Side-chain changes in a minibinder against a bacterial plasmid stabilization protein

The target is a bacterial plasmid stabilization system protein.

Target sequence: MKPLAWRPQARIDRQKEVRHYRDHAGPSVAQRLVDASWKALEQVRRDPAIGSPRIGELIEIPGLRSWRVAAFPLIWFYFERADCIDVVRLLGERQDILSIFGEEGGVT

Starting binder sequence: MTREEIIALLIERAGYSLEQVLKILSKFPSLEDFINEALKGDPSQVKPLIDLIREMRDLARNEDDDIDYIN

Predicted structure:
Amino acid sequence: MKPLAWRPQARIDRQKEVRHYRDHAGPSVAQRLVDASWKALEQVRRDPAIGSPRIGELIEIPGLRSWRVAAFPLIWFYFERADCIDVVRLLGERQDILSIFGEEGGVT
Amino acid sequence: MTREEIIALLIERAGYSLEQVLKILSKFPSLEDFINEALKGDPSQVKPLIDLIREMRDLARNEDDDIDYIN
Repeated sequence: MKPLAWRPQARIDRQKEVRHYRDHAGPSVAQRLVDASWKALEQVRRDPAIGSPRIGELIEIPGLRSWRVAAFPLIWFYFERADCIDVVRLLGERQDILSIFGEEGGVT
Repeated sequence: MTREEIIALLIERAGYSLEQVLKILSKFPSLEDFINEALKGDPSQVKPLIDLIREMRDLARNEDDDIDYIN
């Protein structure tokens, strides 16, 4: 299995989400987020192709994959490199930004 | 904002080529409408999206230059 390589912004992203859930939903929910975020990355390590290439294909960012954190509206973004899983961001399904990217096959 | 101005915005701020922007707009037509609507009201609503895209494009191209294997 390839090791995780964390970009600084990905660490910051998770810290912000943990703090957000701790403040708004309590320390037990924040701990479940921490645990689920790790389980999601372990799934990616076991099979890096499990993440969807959809967003990368839509916006012309080759190699970009996404994988959802179970039970939370959070998505890991990563690249599979030759020697690592390059973890670049953890983004929320917040408002307008990710709702735009989350539209699959919807053409009007 | 005109279609040509939206194309220029994506090239200048997200770093796409013209060919890439035309592919994106053909595959993701709602992006043009979203950008145009946001820019009429408040350009700052689009900036986080554009900055995010630029960051990910830069990281996609920079696969060997900044590798950190430590969690």

All structures and binding effects described here are computed predictions, not measurements.

The F28->D + D66->S + D68->A mutant is predicted to be impaired in binding relative to the start. Originally, binder F28 rests against target I100 and F101, D66 grazes target R7, and D68 shares a backbone hydrogen bond with target W6. Putting a charge beside hydrophobic residues may be costly, but the mutant cannot be placed reliably. The start remains the working design.

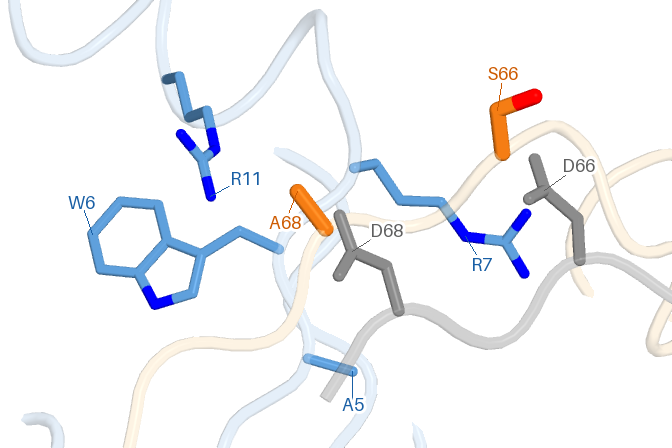
D68->A and D66->S near target A5, W6, R7 and R11, with old side chains gray, new ones orange and target residues blue. Each close-up shows one of several predicted models, with close polar atoms joined by dashes; the description keeps to bonds found in a majority of the models.

With K27->Y + F28->Y + R57->I, the binder is expected to bind much less strongly. Binder K27 normally pairs with target E60 and hydrogen-bonds to the target's E57 backbone, while R57 leans on target I61. Tyrosine cannot replace the salt bridge, a plausible cost, although no dependable structure emerges. The changes are dropped.

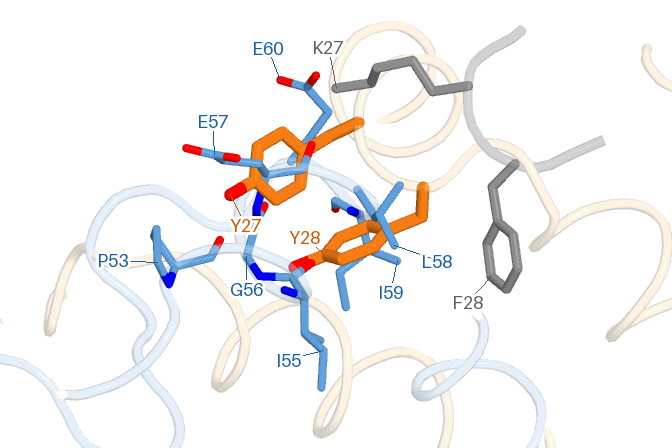
K27->Y and F28->Y, laid onto the earlier pose, near target E57, L58 and E60.

For A38->I + L59->A, predicted binding is far stronger than that of the working design. In helix 4, binder A59 gives up leucine's contact with target R7 but still touches target V88 and hydrogen-bonds through its backbone to target R81. Neither residue at binder position 38 makes a lasting target contact, so the contacts leave the gain unexplained. This becomes the working design.

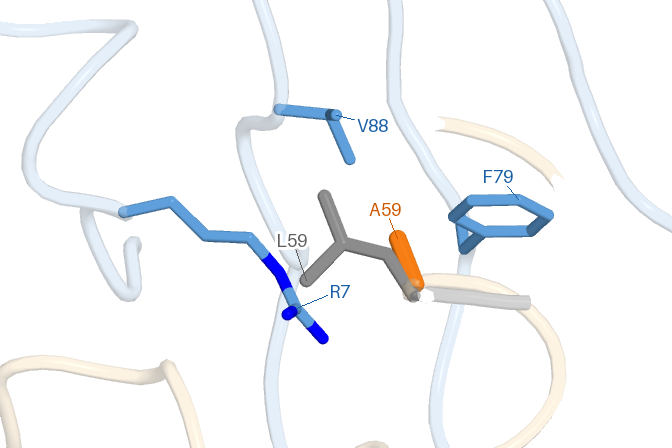
L59->A near target R7, F79 and V88.

Grafting L39->F + P48->V + A60->F onto the working design greatly loosens its predicted grip. Binder positions 39 and 48 lose touch with target I97. Binder F60 keeps alanine's contact with target F79 and also reaches target I61 and P62. The ring may crowd this site, but its effect is not isolated. The mutant is set aside.

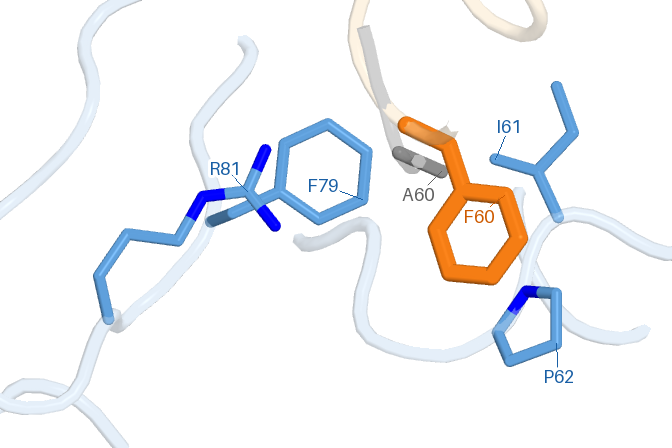
A60->F near target I61, P62 and F79.

The K40->G + L52->A mutant, modelled with the target, appears to be a weaker binder. Binder position 40 has no persistent contact either way. Binder L52 packs against target L91, whereas alanine only brushes it and target R89. Thinner packing may matter in this particular setting, and the working design stands.

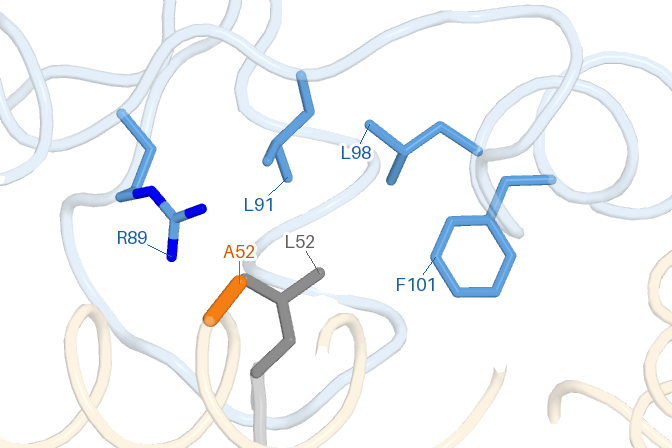
L52->A near target R89 and L91.

Predicted binding of the I24->W + F34->E mutant is severely impaired. Beforehand, binder I24 fits against target I59 and E60, and F34 against target I100. Tryptophan may be too bulky, and glutamate is a poor partner for a hydrocarbon side chain, but the new arrangement is uncertain. Neither change is kept.

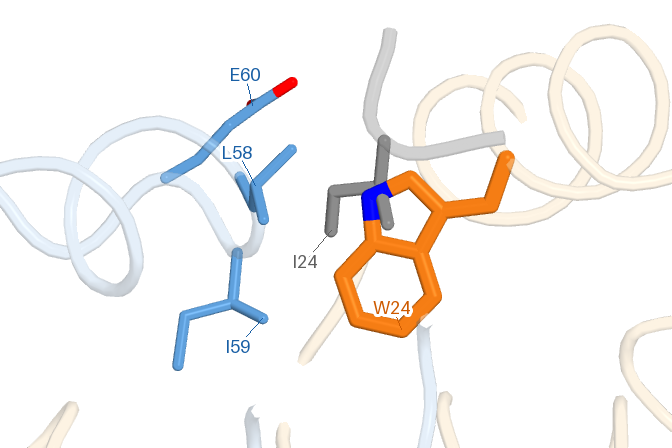
I24->W near target L58, I59 and E60.

If the binder receives K23->N + L52->Y, it is expected to bind far less strongly. Binder K23 lies against target E60, and L52 against target L91. Asparagine removes a positive charge beside an acid, while tyrosine may overfill the leucine's site. No reliable pose is available to check either idea, and the mutant is discarded.

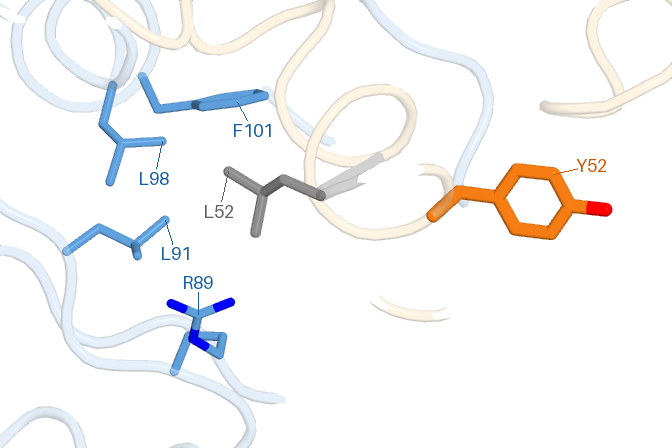
L52->Y, laid onto the earlier pose, near target R89, L91, L98 and F101.

In the I24->L + K27->E mutant, computed binding is much weaker than in the working design. Binder L24 loses isoleucine's packing against target I59 and E60. Binder E27 merely grazes target E60, without lysine's salt bridge or its hydrogen bond to the target backbone. Repulsion between the glutamates probably adds to the lost packing. The pair is not retained.

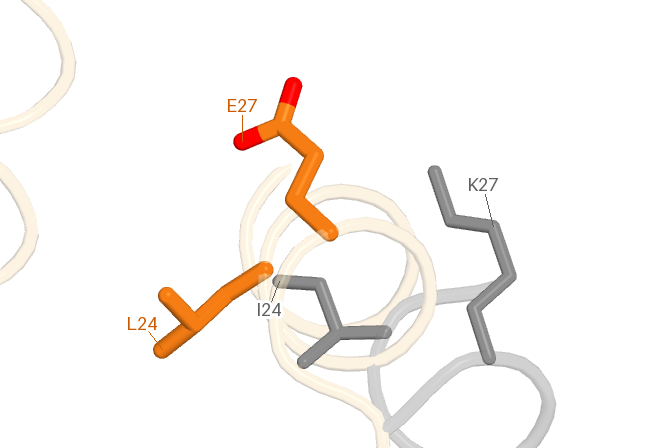
K27->E and I24->L, with the old binder laid onto the new pose and no target residue near enough to draw.

Adding K23->R + K40->G + L49->R improves the predicted grip. Binder R23 forms a salt bridge with target E60, where lysine only packed. Position 49 trades packing against target I97 and F101 for a light touch on target G92, and G40 skims target R94. Elsewhere, binder Q20 hydrogen-bonds to target E60 and binder E37 pairs with target R54. These polar contacts may outweigh the lost hydrophobic ones. All three changes enter the working design.

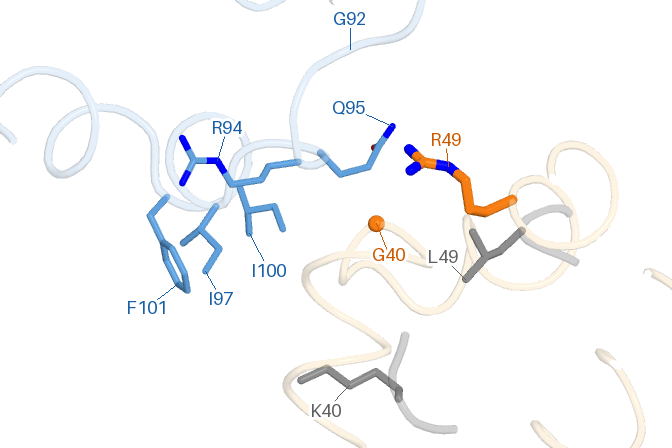
L49->R and K40->G near target G92, R94, I97 and F101.

Modelled in the complex, L52->V + N62->L + I67->L seems a far weaker binder. Binder V52 keeps target L91 but leaves target R89 for S99 and I100, while both new leucines lean on target R7. The binder shifts, and its Q20 and R23 lose their bonds to target E60, a loss the new contacts apparently cannot repay. The working design stays.

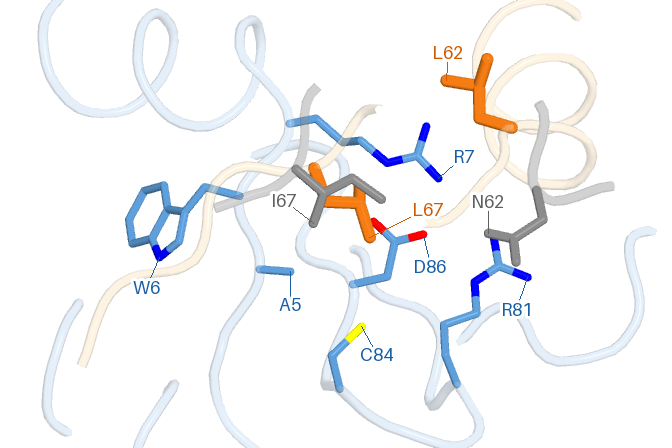
I67->L and N62->L near target A5, R7, R81 and D86.

In predicted binding, the L52->A + D68->M mutant is greatly improved. Binder A52 retains target L91 while releasing target R89. M68 only brushes target A5, giving up aspartate's salt bridge to target R11 and backbone bond to target W6. Meanwhile, binder I38 settles against target I55, and R49 packs against target L91 and hydrogen-bonds to the target's G92 backbone. L52->A earlier accompanied a loss, so its effect may depend on neighbours such as R49, or M68 may drive the gain. Both changes are carried forward.

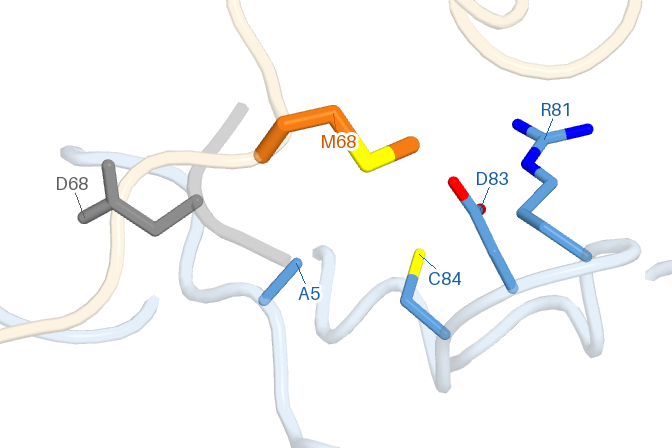
D68->M, with the old binder laid onto the new pose, near target A5, R81, D83 and C84.

Changed by A52->P + E63->D, the binder is expected to hold the target far less strongly. Binder A52 sits against target L91, and E63 forms a salt bridge with target R81. Proline could distort helix 4 and the shorter aspartate might not reach its partner, though the mutant has no trustworthy pose. It is not adopted.

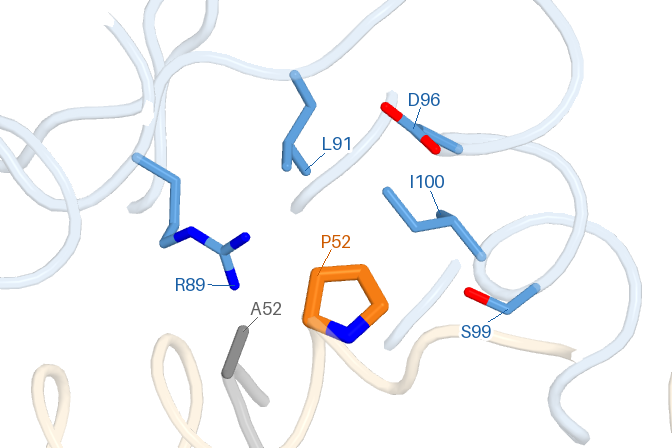
A52->P near target R89, L91 and I100.

For M56->L + N71->Q, predicted binding is on par with the working design. Binder L56 preserves methionine's contacts with target L64 and F77 and adds target V88, suggesting that either hydrophobic side chain suits this patch. The binder's terminal residue, previously unengaged, now grazes target P3, L4 and W38. The working design is unchanged.

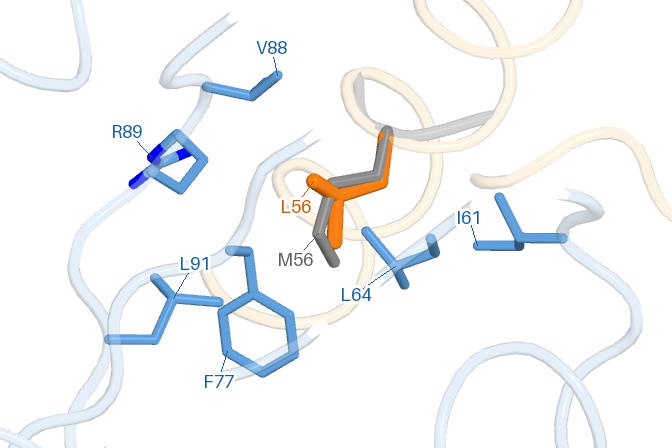
M56->L near target L64, F77 and V88.

Introducing N36->D + G40->R loosens the modelled grip. Binder R40 forms a salt bridge with target E93 and bonds to the target's G92 backbone, where glycine hardly touched. However, D36 loses asparagine's packing against target R94, and binder Q20 loses its bond to target E60. The losses seem to outweigh the new pairing, and both changes are dropped.

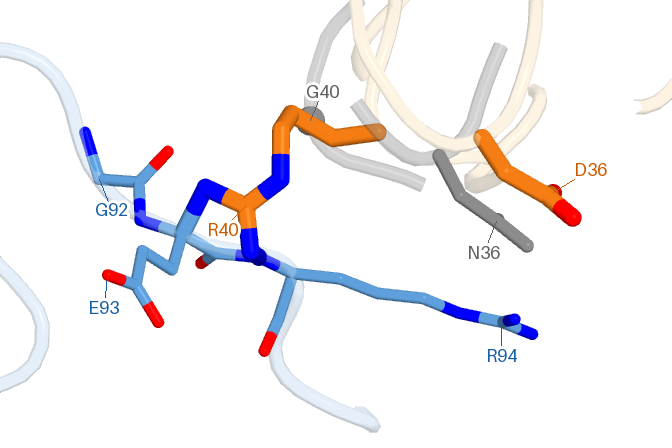
G40->R and N36->D near target G92, E93 and R94.

The Y16->H + K27->L mutant, as modelled, looks a much weaker binder. Binder H16 lacks tyrosine's hydrogen bond to the backbone of target I59. L27 only skims target L58, whereas lysine bonded to the backbone of target E57 and L58 and paired with target E60. Histidine is probably too short, and leucine's side chain cannot make polar bonds. Neither is kept.

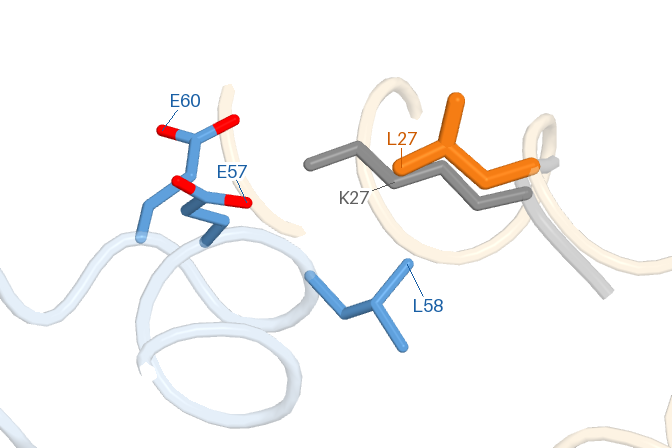
K27->L near target E57, L58 and E60.

Computed binding of the A60->S + E63->P mutant is essentially unchanged. Binder S60 still meets target F79 and adds a hydrogen bond to the target's P62 backbone. P63 loses the salt bridge to target R81 but stays against it, and its backbone bonds to target R7, which also pairs with binder D66. Gains and losses may cancel, and the working design stands.

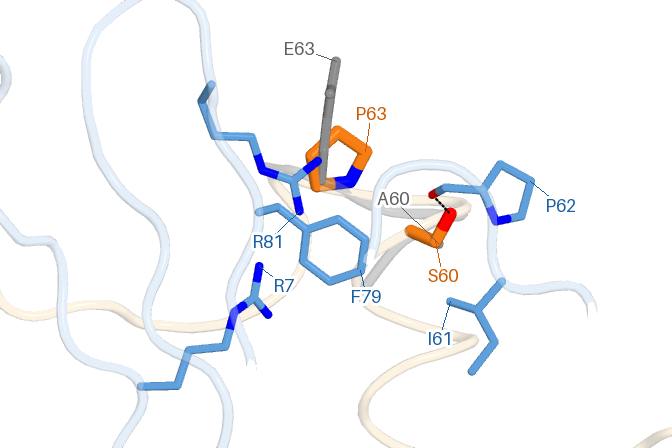
A60->S and E63->P near target R7, P62, F79 and R81.

With I38->Y + I67->Y, the binder is predicted to bind much less strongly. Binder Y38 keeps target I55 but exchanges target I59 for L58, and Y67 loses isoleucine's packing against target R7 and D86. Binder Q20 also lets go of target E60. The rings may fit less well than compact, branched side chains. The mutant is set aside.

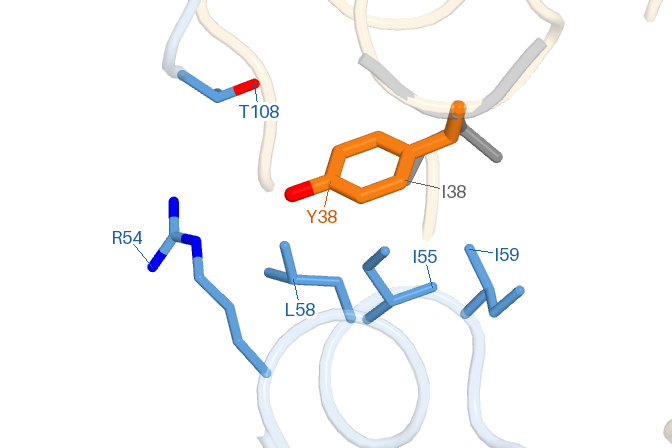
I38->Y near target I55, L58 and I59.

For A52->E + N71->E, predicted binding falls far below that of the working design. Binder E52 stays against target L91 and gains a salt bridge to target R89, while E71 newly engages target L4, W6 and W38. Yet binder Q20, N36 and I38 lose their contacts with target E60, R94 and I55, respectively. The added contacts may come at the expense of the overall fit, and the changes are not kept.

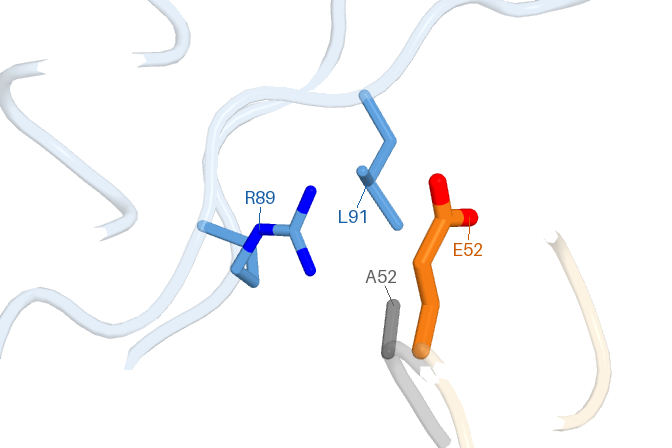
A52->E near target R89 and L91.

The best design in the series carries K23->R + A38->I + K40->G + L49->R + L52->A + L59->A + D68->M. Its interface is modelled with confidence, and it is predicted to bind far better than the start.

Final binder sequence: MTREEIIALLIERAGYSLEQVLRILSKFPSLEDFINEILGGDPSQVKPRIDAIREMRDAARNEDDDIMYIN

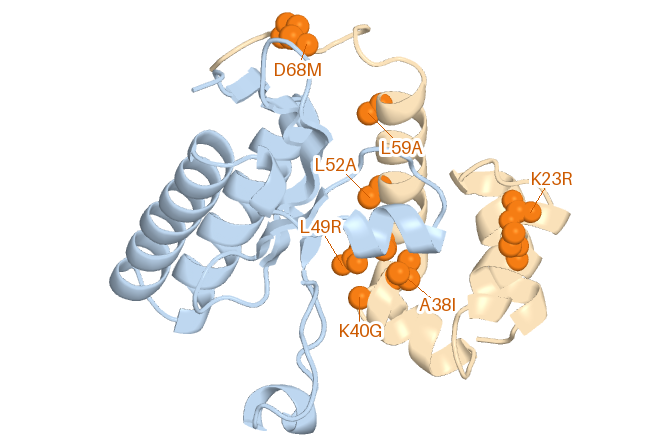
The whole final complex, with the target pale blue, the binder pale orange and side chains that differ from the start as orange spheres.

The predictions favor positive charges and hydrogen-bond donors around the target's E57 to E60 segment. Binder R23 and K27 pair with target E60, Q20 hydrogen-bonds to it, and Y16 and K27 hold the nearby target backbone. Compact hydrophobic residues, binder I24 and I38, together cover target I55 and I59. Along helix 4, the favored binder has methionine or leucine at 56 against target L64 and F77, small residues at 59 and 60 beside target F79, and alanine at 52 together with R49 against target L91. Binder E55 and E63 pair with target R89 and R81, although the latter bridge appears replaceable.

The predictions disfavor mutants that remove the positive charge at binder position 27, put large rings at 24, 38, 52, 60 or 67, or place proline, valine or glutamate at 52. Since these changes all came with others, each individual preference is an inference. New contacts alone do not ensure better predicted binding, particularly when the bonds around target E60 are lost in exchange.